# Minibinder replacements against a TIGR02444 family protein

The target is a TIGR02444 family protein from Aliidiomarina.

Target sequence: MAGTKRDSTSAAKRGLSYQTLWQAALQIYQEPGMQARLIAAQDNAGDNVNLALLQIYLQRQGNALSEAQFSQLAASLQPFSAQHTGQLRKLRRELLASEALDEKSRQQLKEHLLAAELTLEAVEQRLLVDLYNQL

Starting binder: ESIFDRLYRIIERVADDIGSRRARFLFSFYYFLKKNGSFNARSFRFFFRIIIYFFSDDDDGYSRFFEDNPDVYREFISLYSEVSN

This is the structural model for those sequences.
């Protein structure tokens, strides 16, 4: 009853923190076959790996996202990923293949662009946690 | 010097700031990656985010740690560049 609503019994929010998610994700990721499962979900269905890990964690707590909630989170994340992180990654791959770059410039650009992509991925994870906690 | 030796040193720097319990998780994951030969761009991104999030009880821990330790950040990105296409 109350567990399907974001009511006051969840201590004013769902209570998921970055640290809790990532401690659980670390354990889940190390399980036999999990890397292959997550890669397959990403490659075949376009699933966000972090959302998949969140759902696995929640399922084990007895609090799985419904199909509707999972789809809602995925749909909320997809525009950010596609319009920013994905485009930056695409730009990096195309730019670094350019014959116009000398090797020093190529390496410097690679490091800068990879750093920017890591920052965007961290933003996406923060966004996921915030969206989950707003359900 | 191997990528794993360099990563180990990054974790040592991280461990000073996050406490022994969290450090044990990071070293455990490091040894998991080393034993399985699984250090690639995907596992590095996962490892990186876990390191970031272990540093803070709040949302800014990522930024504060690397602002205070730019040499660790630079080495982190260098390693990521080496394992990425």

All structures and binding effects here are computed predictions, not measurements.

## p.Phe48Met and p.Tyr80Trp

Binder Phe48, in helix 3, rests on target Leu118, while Tyr80, in helix 4, covers target Leu114 and Leu118. The predicted verdict on replacing them with methionine and tryptophan is reduced binding.

Met48 keeps target Leu118 and reaches Glu121, but Trp80 holds only Leu114, and binder Ser81 loses its hydrogen bond to target Gln107. The original rings may fit this leucine patch better, though neither replacement is tested alone.

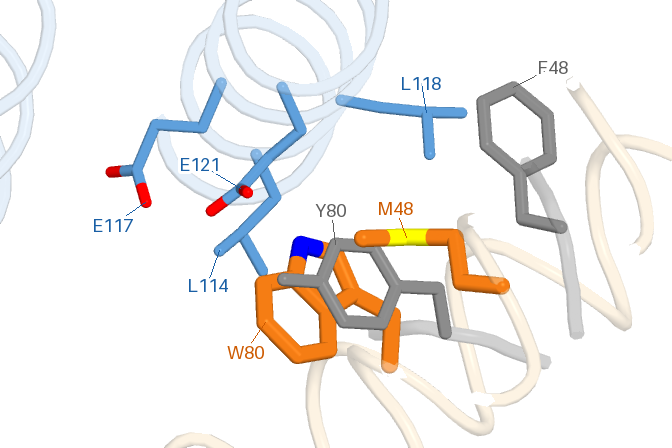
p.Tyr80Trp and p.Phe48Met beside target Leu114, Glu117, Leu118 and Glu121, with old side chains gray, new ones orange and target residues blue. Only one of the repeated predictions is pictured each time, with dashes for its possible hydrogen bonds; the text counts only contacts that most of the models share.

## p.Phe29Thr and p.Asp59Met

Binder Phe29, in helix 2, lies against target Leu26, Tyr29 and Gln30, and loop residue Asp59 forms a salt bridge with target Arg126. This mutant should bind less tightly than the parent.

Thr29 makes no lasting contact, and Met59 trades the salt bridge for packing on target Ala122. Threonine is probably too short to cover the surface under the ring, although the lost charge pair may also contribute.

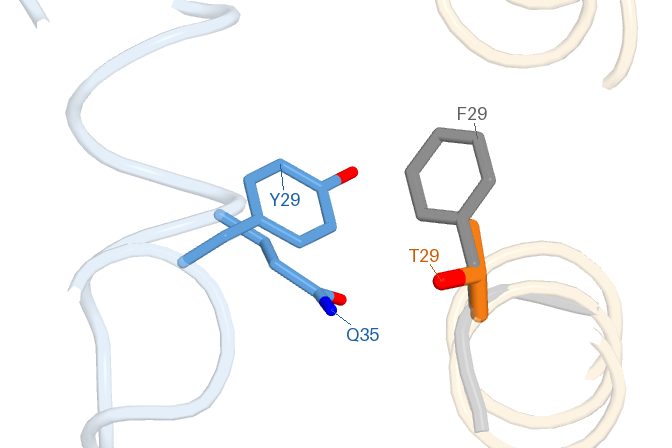
p.Phe29Thr near target Tyr29 and Gln35, with the old binder superposed on the new pose.

## p.Ser81Gln and p.Asn85Trp

Near the binder's C-terminus, Ser81 hydrogen-bonds to target Gln107 and has a backbone hydrogen bond with Lys110. Binder Asn85 has one with target Arg92. The binder with these replacements is predicted to underperform the parent by a wide margin.

The mutant cannot be placed reliably on the target, so its contacts offer no explanation. Crowding by the larger side chains is one possibility.

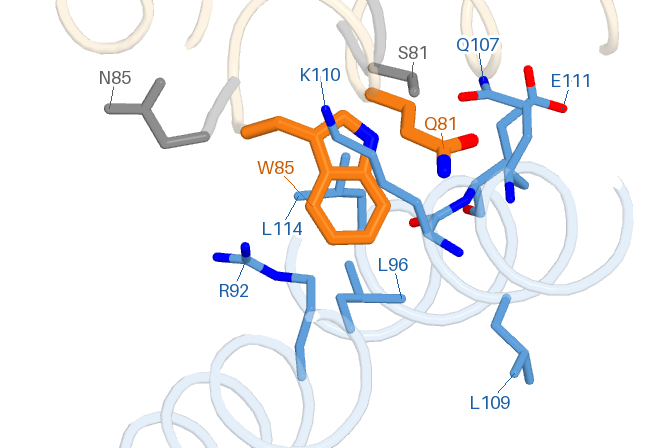
p.Ser81Gln and p.Asn85Trp superposed on the parent's pose, near target Arg92, Gln107, Lys110 and Leu114.

## p.Ser84Asp and p.Asn85Glu

In the binder's tail, Ser84 touches target Leu114 and shares a backbone hydrogen bond with Lys110, while Asn85 shares one with target Arg92. When both become acidic, predicted binding suffers.

Glu85 forms salt bridges with target Arg92 and Arg93, but Asp84 loses its hold. Exposed charge pairs may not repay the lost backbone bonds and packing.

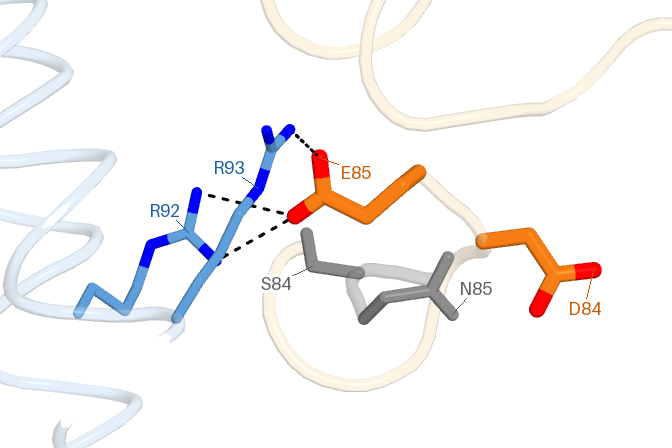
p.Asn85Glu and p.Ser84Asp with target Arg92 and Arg93, the old binder superposed on the new pose.

## p.Phe32Tyr and p.Tyr53Phe

Binder Phe32, in helix 2, leans on target Gln30, and Tyr53, in helix 3, meets target Tyr18, Trp22 and Gln125. With one hydroxyl added and the other removed, the modelled association seems to hold, and the parent is retained.

Tyr32 adds packing and a hydrogen bond with target Gln35, while Phe53 keeps the same partners. The rings seem to matter more than the hydroxyls, unless the effects cancel.

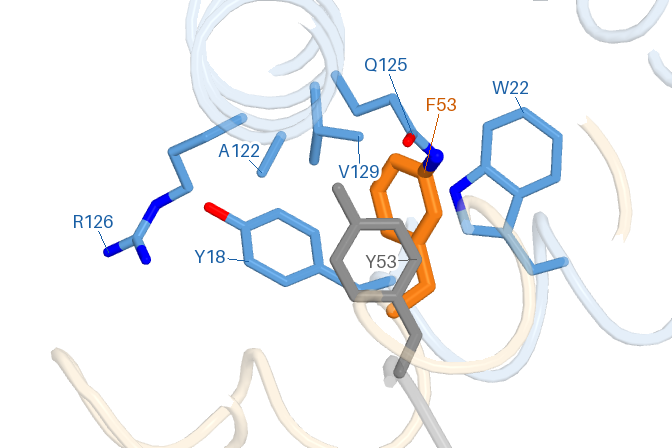
p.Tyr53Phe among target Tyr18, Trp22, Ala122, Gln125 and Arg126.

## p.Arg22Lys and p.Ser81Ala

The binder is altered at Arg22, a helix 2 residue that grazes target Gln19, and at Ser81, which bonds to target Gln107 and Lys110. Its predicted grip is thereby tightened, and this mutant becomes the parent.

Lys22 hydrogen-bonds to target Gln19. Ala81 gives up target Gln107 but keeps the backbone bond with Lys110 and now packs against it. Elsewhere, binder Ser28 gains a hydrogen bond to target Gln30, and binder Asp59 loses its salt bridge. Alanine's small size and helix preference may help, but the credit cannot be divided.

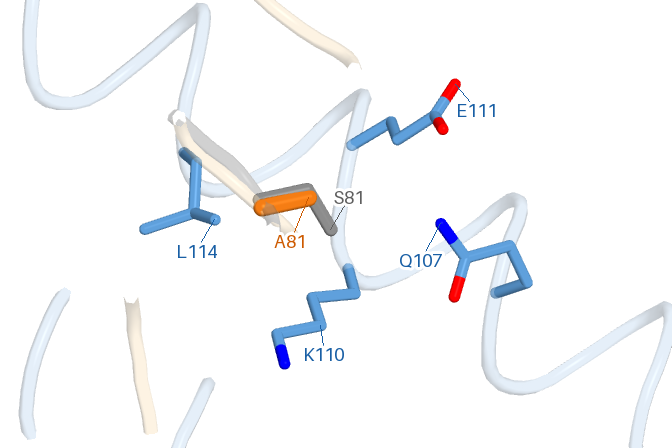
p.Ser81Ala beside target Gln107, Lys110, Glu111 and Leu114.

## p.Arg49Asp and p.Asp58Lys

Binder Arg49, in helix 3, forms a salt bridge with target Glu121, hydrogen-bonds to Asn50 and touches Gln125. Loop residue Asp58 has a backbone hydrogen bond with target Arg126. The computed verdict on reversing both charges is greatly reduced binding.

Asp49 only brushes target Tyr18, Trp22 and Ala122, Lys58 finds no stable partner, and binder Tyr53 loses target Ala122 and Gln125. Each replacement brings a like charge toward a former partner, and aspartate also lacks arginine's reach, which plausibly explains the drop.

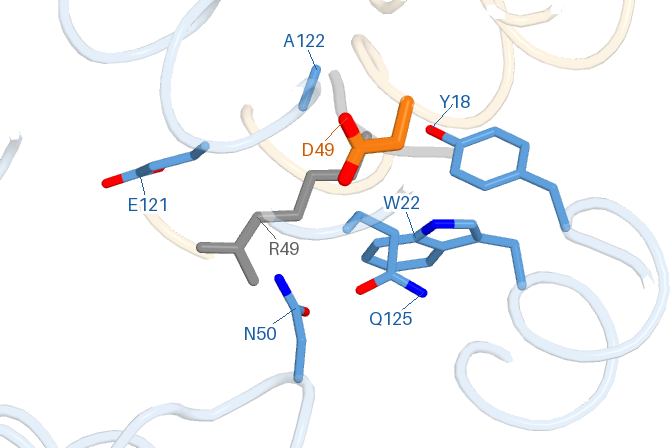
p.Arg49Asp among target Tyr18, Trp22, Asn50, Glu121 and Gln125.

## p.Phe32Trp and p.Ile50Ser

In the current parent, Phe32 contacts target Gln30 and Gln35, and Ile50, in helix 3, contacts target Trp22 and Leu26. This mutant should bind about as well as the parent, which stays in place.

Trp32 extends to target Tyr29 and hydrogen-bonds to the Gln30 backbone, whereas Ser50 scarcely reaches the old partners. A gain may offset a loss, or both positions may simply tolerate these side chains.

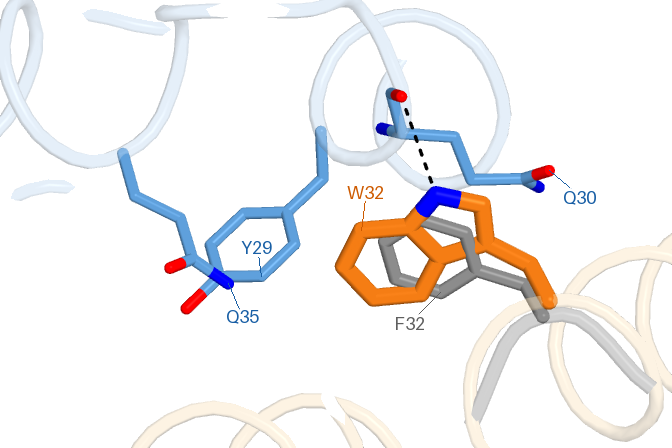
p.Phe32Trp beside target Tyr29, Gln30 and Gln35.

## p.Phe25Val, p.Tyr62Pro and p.Ser78Lys

Binder Phe25, in helix 2, spans target Gln23, Leu26 and Gln27. Loop residue Tyr62 has no regular target contact, and Ser78, in helix 4, skims target Glu111. The binder with all three replacements is predicted to outbind the parent and takes its place.

Val25 touches only target Leu26, which binder Phe54 now also reaches. Pro62 stays off the interface, and Lys78 still only skims target Glu111. These contacts do not explain the gain; easier seating of helix 2, a stiffer loop or attraction to the glutamate are all possible.

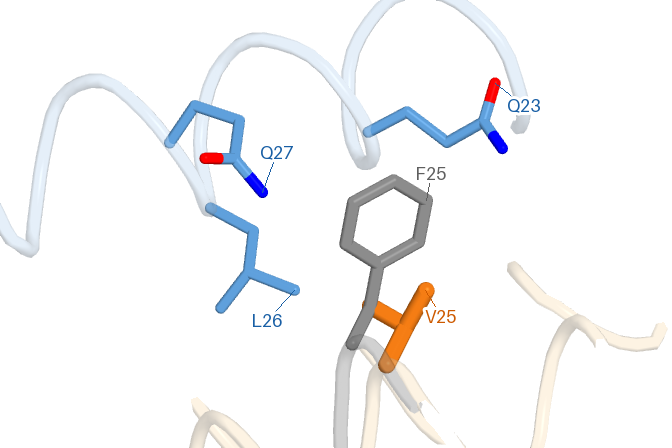
p.Phe25Val facing target Gln23, Leu26 and Gln27.

## p.Tyr73Arg and p.Ile77Tyr

On binder helix 4, Tyr73 lightly touches target Ala115, and Ile77 sits against target Glu111 and Ala115. With these replacements, computed binding suffers, and the parent is kept.

Arg73 makes no steady contact, and Tyr77 shifts to target Ala115 and Leu118. Binder Arg45 loses target Leu118 and its salt bridge with Glu121. The larger ring at 77 may disturb the fit of neighbouring helix 3.

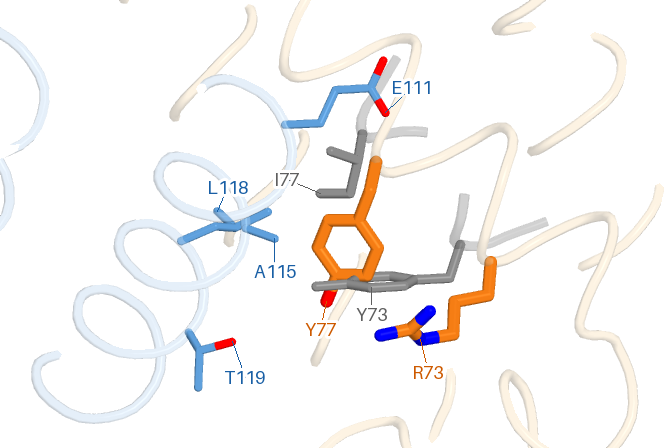
p.Ile77Tyr and p.Tyr73Arg near target Glu111, Ala115, Leu118 and Thr119.

## p.Lys22Arg, p.Phe29Leu and p.Phe46Asp

Binder Lys22 now just grazes target Gln19, and Phe29 covers target Leu26, Tyr29 and Gln30. Binder Phe46, in helix 3, nestles among target Trp22, Ala25, Leu26, Tyr29 and Leu53. With all three replaced, the modelled association seems to deteriorate sharply.

Arg22 has no lasting partner, Leu29 merely brushes target Gln35, and Asp46 hydrogen-bonds to target Gln42, away from the pocket. Burying a carboxylate among nonpolar side chains is costly, making Asp46 a likely cause, though the ring at 29 is lost too.

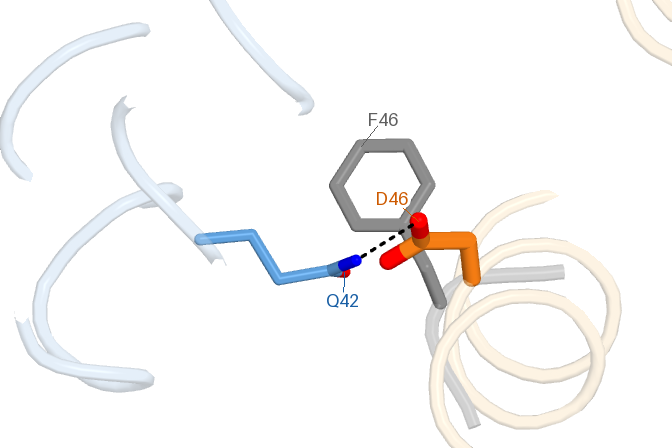
p.Phe46Asp with target Gln42, the old binder superposed on the new pose.

## p.Ile50Gln and p.Ile52Phe

Binder helix 3 is altered at Ile50, which touches target Leu26, and at Ile52, which has no consistent target contact. The modelled grip is thereby tightened, and this mutant becomes the parent.

Gln50 keeps target Leu26 and adds a backbone hydrogen bond with Trp22, while Phe52 reaches target Leu118, Thr119 and Ala122. The pose shifts, bringing binder Lys22, Val25 and Leu26 onto target Trp22. Binder Arg45 loses its salt bridge with target Glu121 but also escapes the like-charged Arg89. The added packing probably outweighs the lost bridge, although neither replacement is isolated.

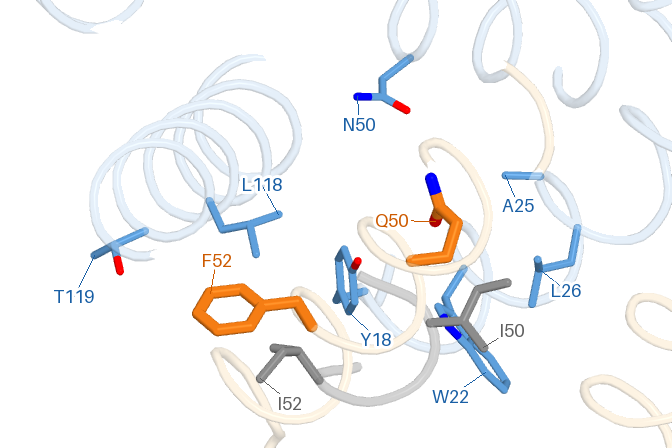
p.Ile50Gln and p.Ile52Phe with target Trp22, Leu26, Leu118 and Thr119.

## p.Arg42Phe, p.Gln50Asp and p.Ile77Tyr

Binder Arg42, in helix 3, rests on target Ile39. Binder Gln50 engages target Trp22 and Leu26, and Ile77 meets target Glu111 and Ala115. The predicted verdict on these replacements is much weaker binding.

Phe42 packs widely, against target Tyr29, Gln35, Leu38, Ile39 and Val49, and Tyr77 again moves to target Leu118. Asp50 touches target Trp22 but loses the hydrogen bond and Leu26. A charge beside this nonpolar patch may be the problem, but Tyr77 is also suspect, having featured in an earlier loss.

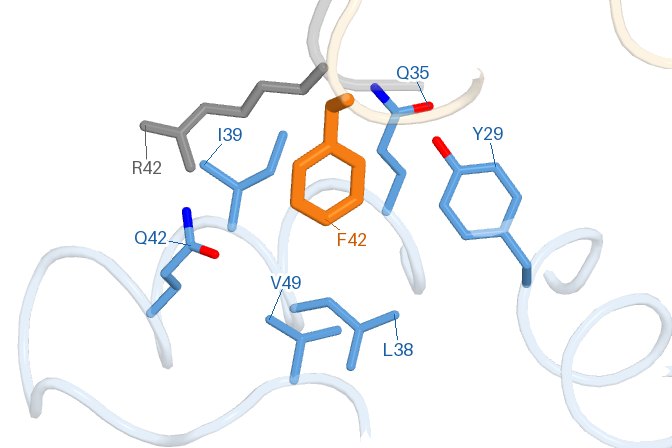
p.Arg42Phe among target Tyr29, Gln35, Leu38, Ile39 and Val49.

## p.Lys22Asn and p.Phe46Asn

Binder Lys22 lies on target Gln19 and Trp22, and Phe46 fills the pocket of target Ala25, Leu26, Tyr29 and Leu53. The double asparagine mutant should bind less tightly than the parent.

Asn22 keeps target Trp22 and hydrogen-bonds to Gln23, but Asn46 retains only target Tyr29. As with aspartate, a small polar side chain probably leaves the pocket unfilled.

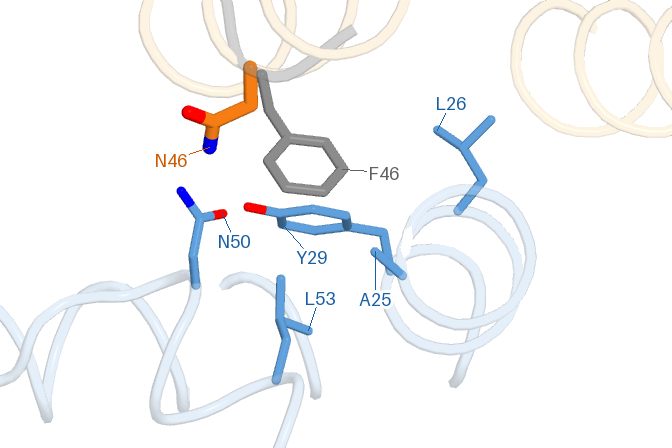
p.Phe46Asn among target Ala25, Leu26, Tyr29, Asn50 and Leu53.

## p.Phe29Ser, p.Phe32Ser and p.Tyr53Leu

Binder Phe29 and Phe32 both cover target Tyr29 and Gln30, with Phe29 also on target Leu26. Binder Tyr53 contacts target Tyr18, Glu121, Ala122 and Gln125. The binder without these rings is expected to underperform the parent.

Both serines hydrogen-bond with target Gln30, but neither reaches Tyr29, and Leu53 keeps only target Ala122 and Gln125. Binder Asn40 and Ser43 lose hydrogen bonds to target Gln35 and Tyr29, respectively. The new polar contacts apparently cannot replace broad aromatic packing.

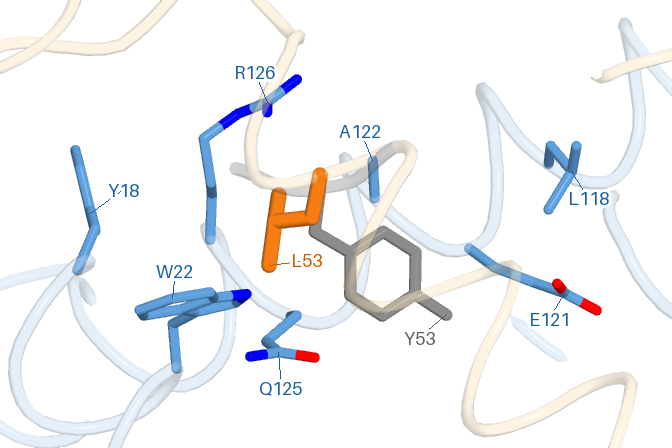
p.Tyr53Leu near target Tyr18, Trp22, Glu121, Ala122 and Gln125.

## p.Phe32Glu, p.Gln50Phe and p.Asn85Asp

Binder Phe32 covers target Tyr29 and Gln30, Gln50 engages target Trp22 and Leu26, and Asn85 has its backbone bond with target Arg92. With these replacements, predicted binding suffers severely.

Glu32 hardly reaches target Gln30, Phe50 keeps only target Leu26, and Asp85 preserves the backbone bond. The pose shifts, and binder Lys22, Val25 and Leu26 all leave target Trp22. Bulk at 50 or the missing ring at 32 may unseat helix 2, and the return of binder Arg45's salt bridge does not compensate.

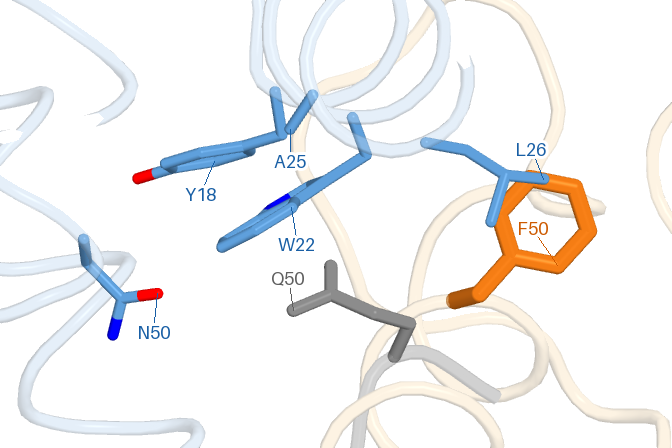
p.Gln50Phe beside target Tyr18, Trp22, Ala25, Leu26 and Asn50.

## The resulting binder

The best design carries p.Arg22Lys, p.Phe25Val, p.Ile50Gln, p.Ile52Phe, p.Tyr62Pro, p.Ser78Lys and p.Ser81Ala. It is predicted to bind far better than the starting binder, with a confidently modelled interface.

Final binder: ESIFDRLYRIIERVADDIGSRKARVLFSFYYFLKKNGSFNARSFRFFFRQIFYFFSDDDDGPSRFFEDNPDVYREFIKLYAEVSN

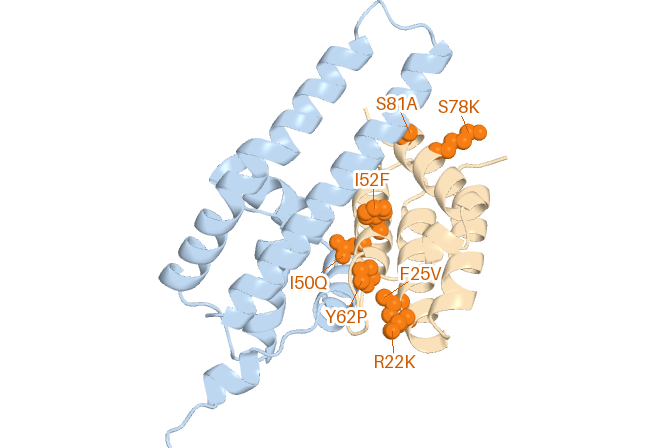
The whole final complex, with the target pale blue, the binder pale orange and side chains that differ from the start as orange spheres.

## What the predictions favor

Every mutant combines replacements, so these preferences are inferences. The predictions favor aromatic cover of the target surface around Leu26 and Tyr29: phenylalanine at binder positions 29 and 46, and phenylalanine, tyrosine or tryptophan at 32. Around target Trp22, they favor binder Lys22, a compact Val25 and a neutral Gln50.

Along target Leu114 to Gln125, they favor binder Phe52 and Tyr80, an aromatic ring at 53, isoleucine at 77 and arginine at 49 to pair with target Glu121. A small residue at binder position 81 and an uncharged Ser84 and Asn85 suit the backbone bonds with target Lys110 and Arg92.

The predictions argue against acidic side chains at binder positions 32, 46, 49, 50, 84 and 85, and against added bulk at 50, 77, 81 and 85. Above all, they disfavor giving up aromatic packing for an exposed hydrogen bond or salt bridge.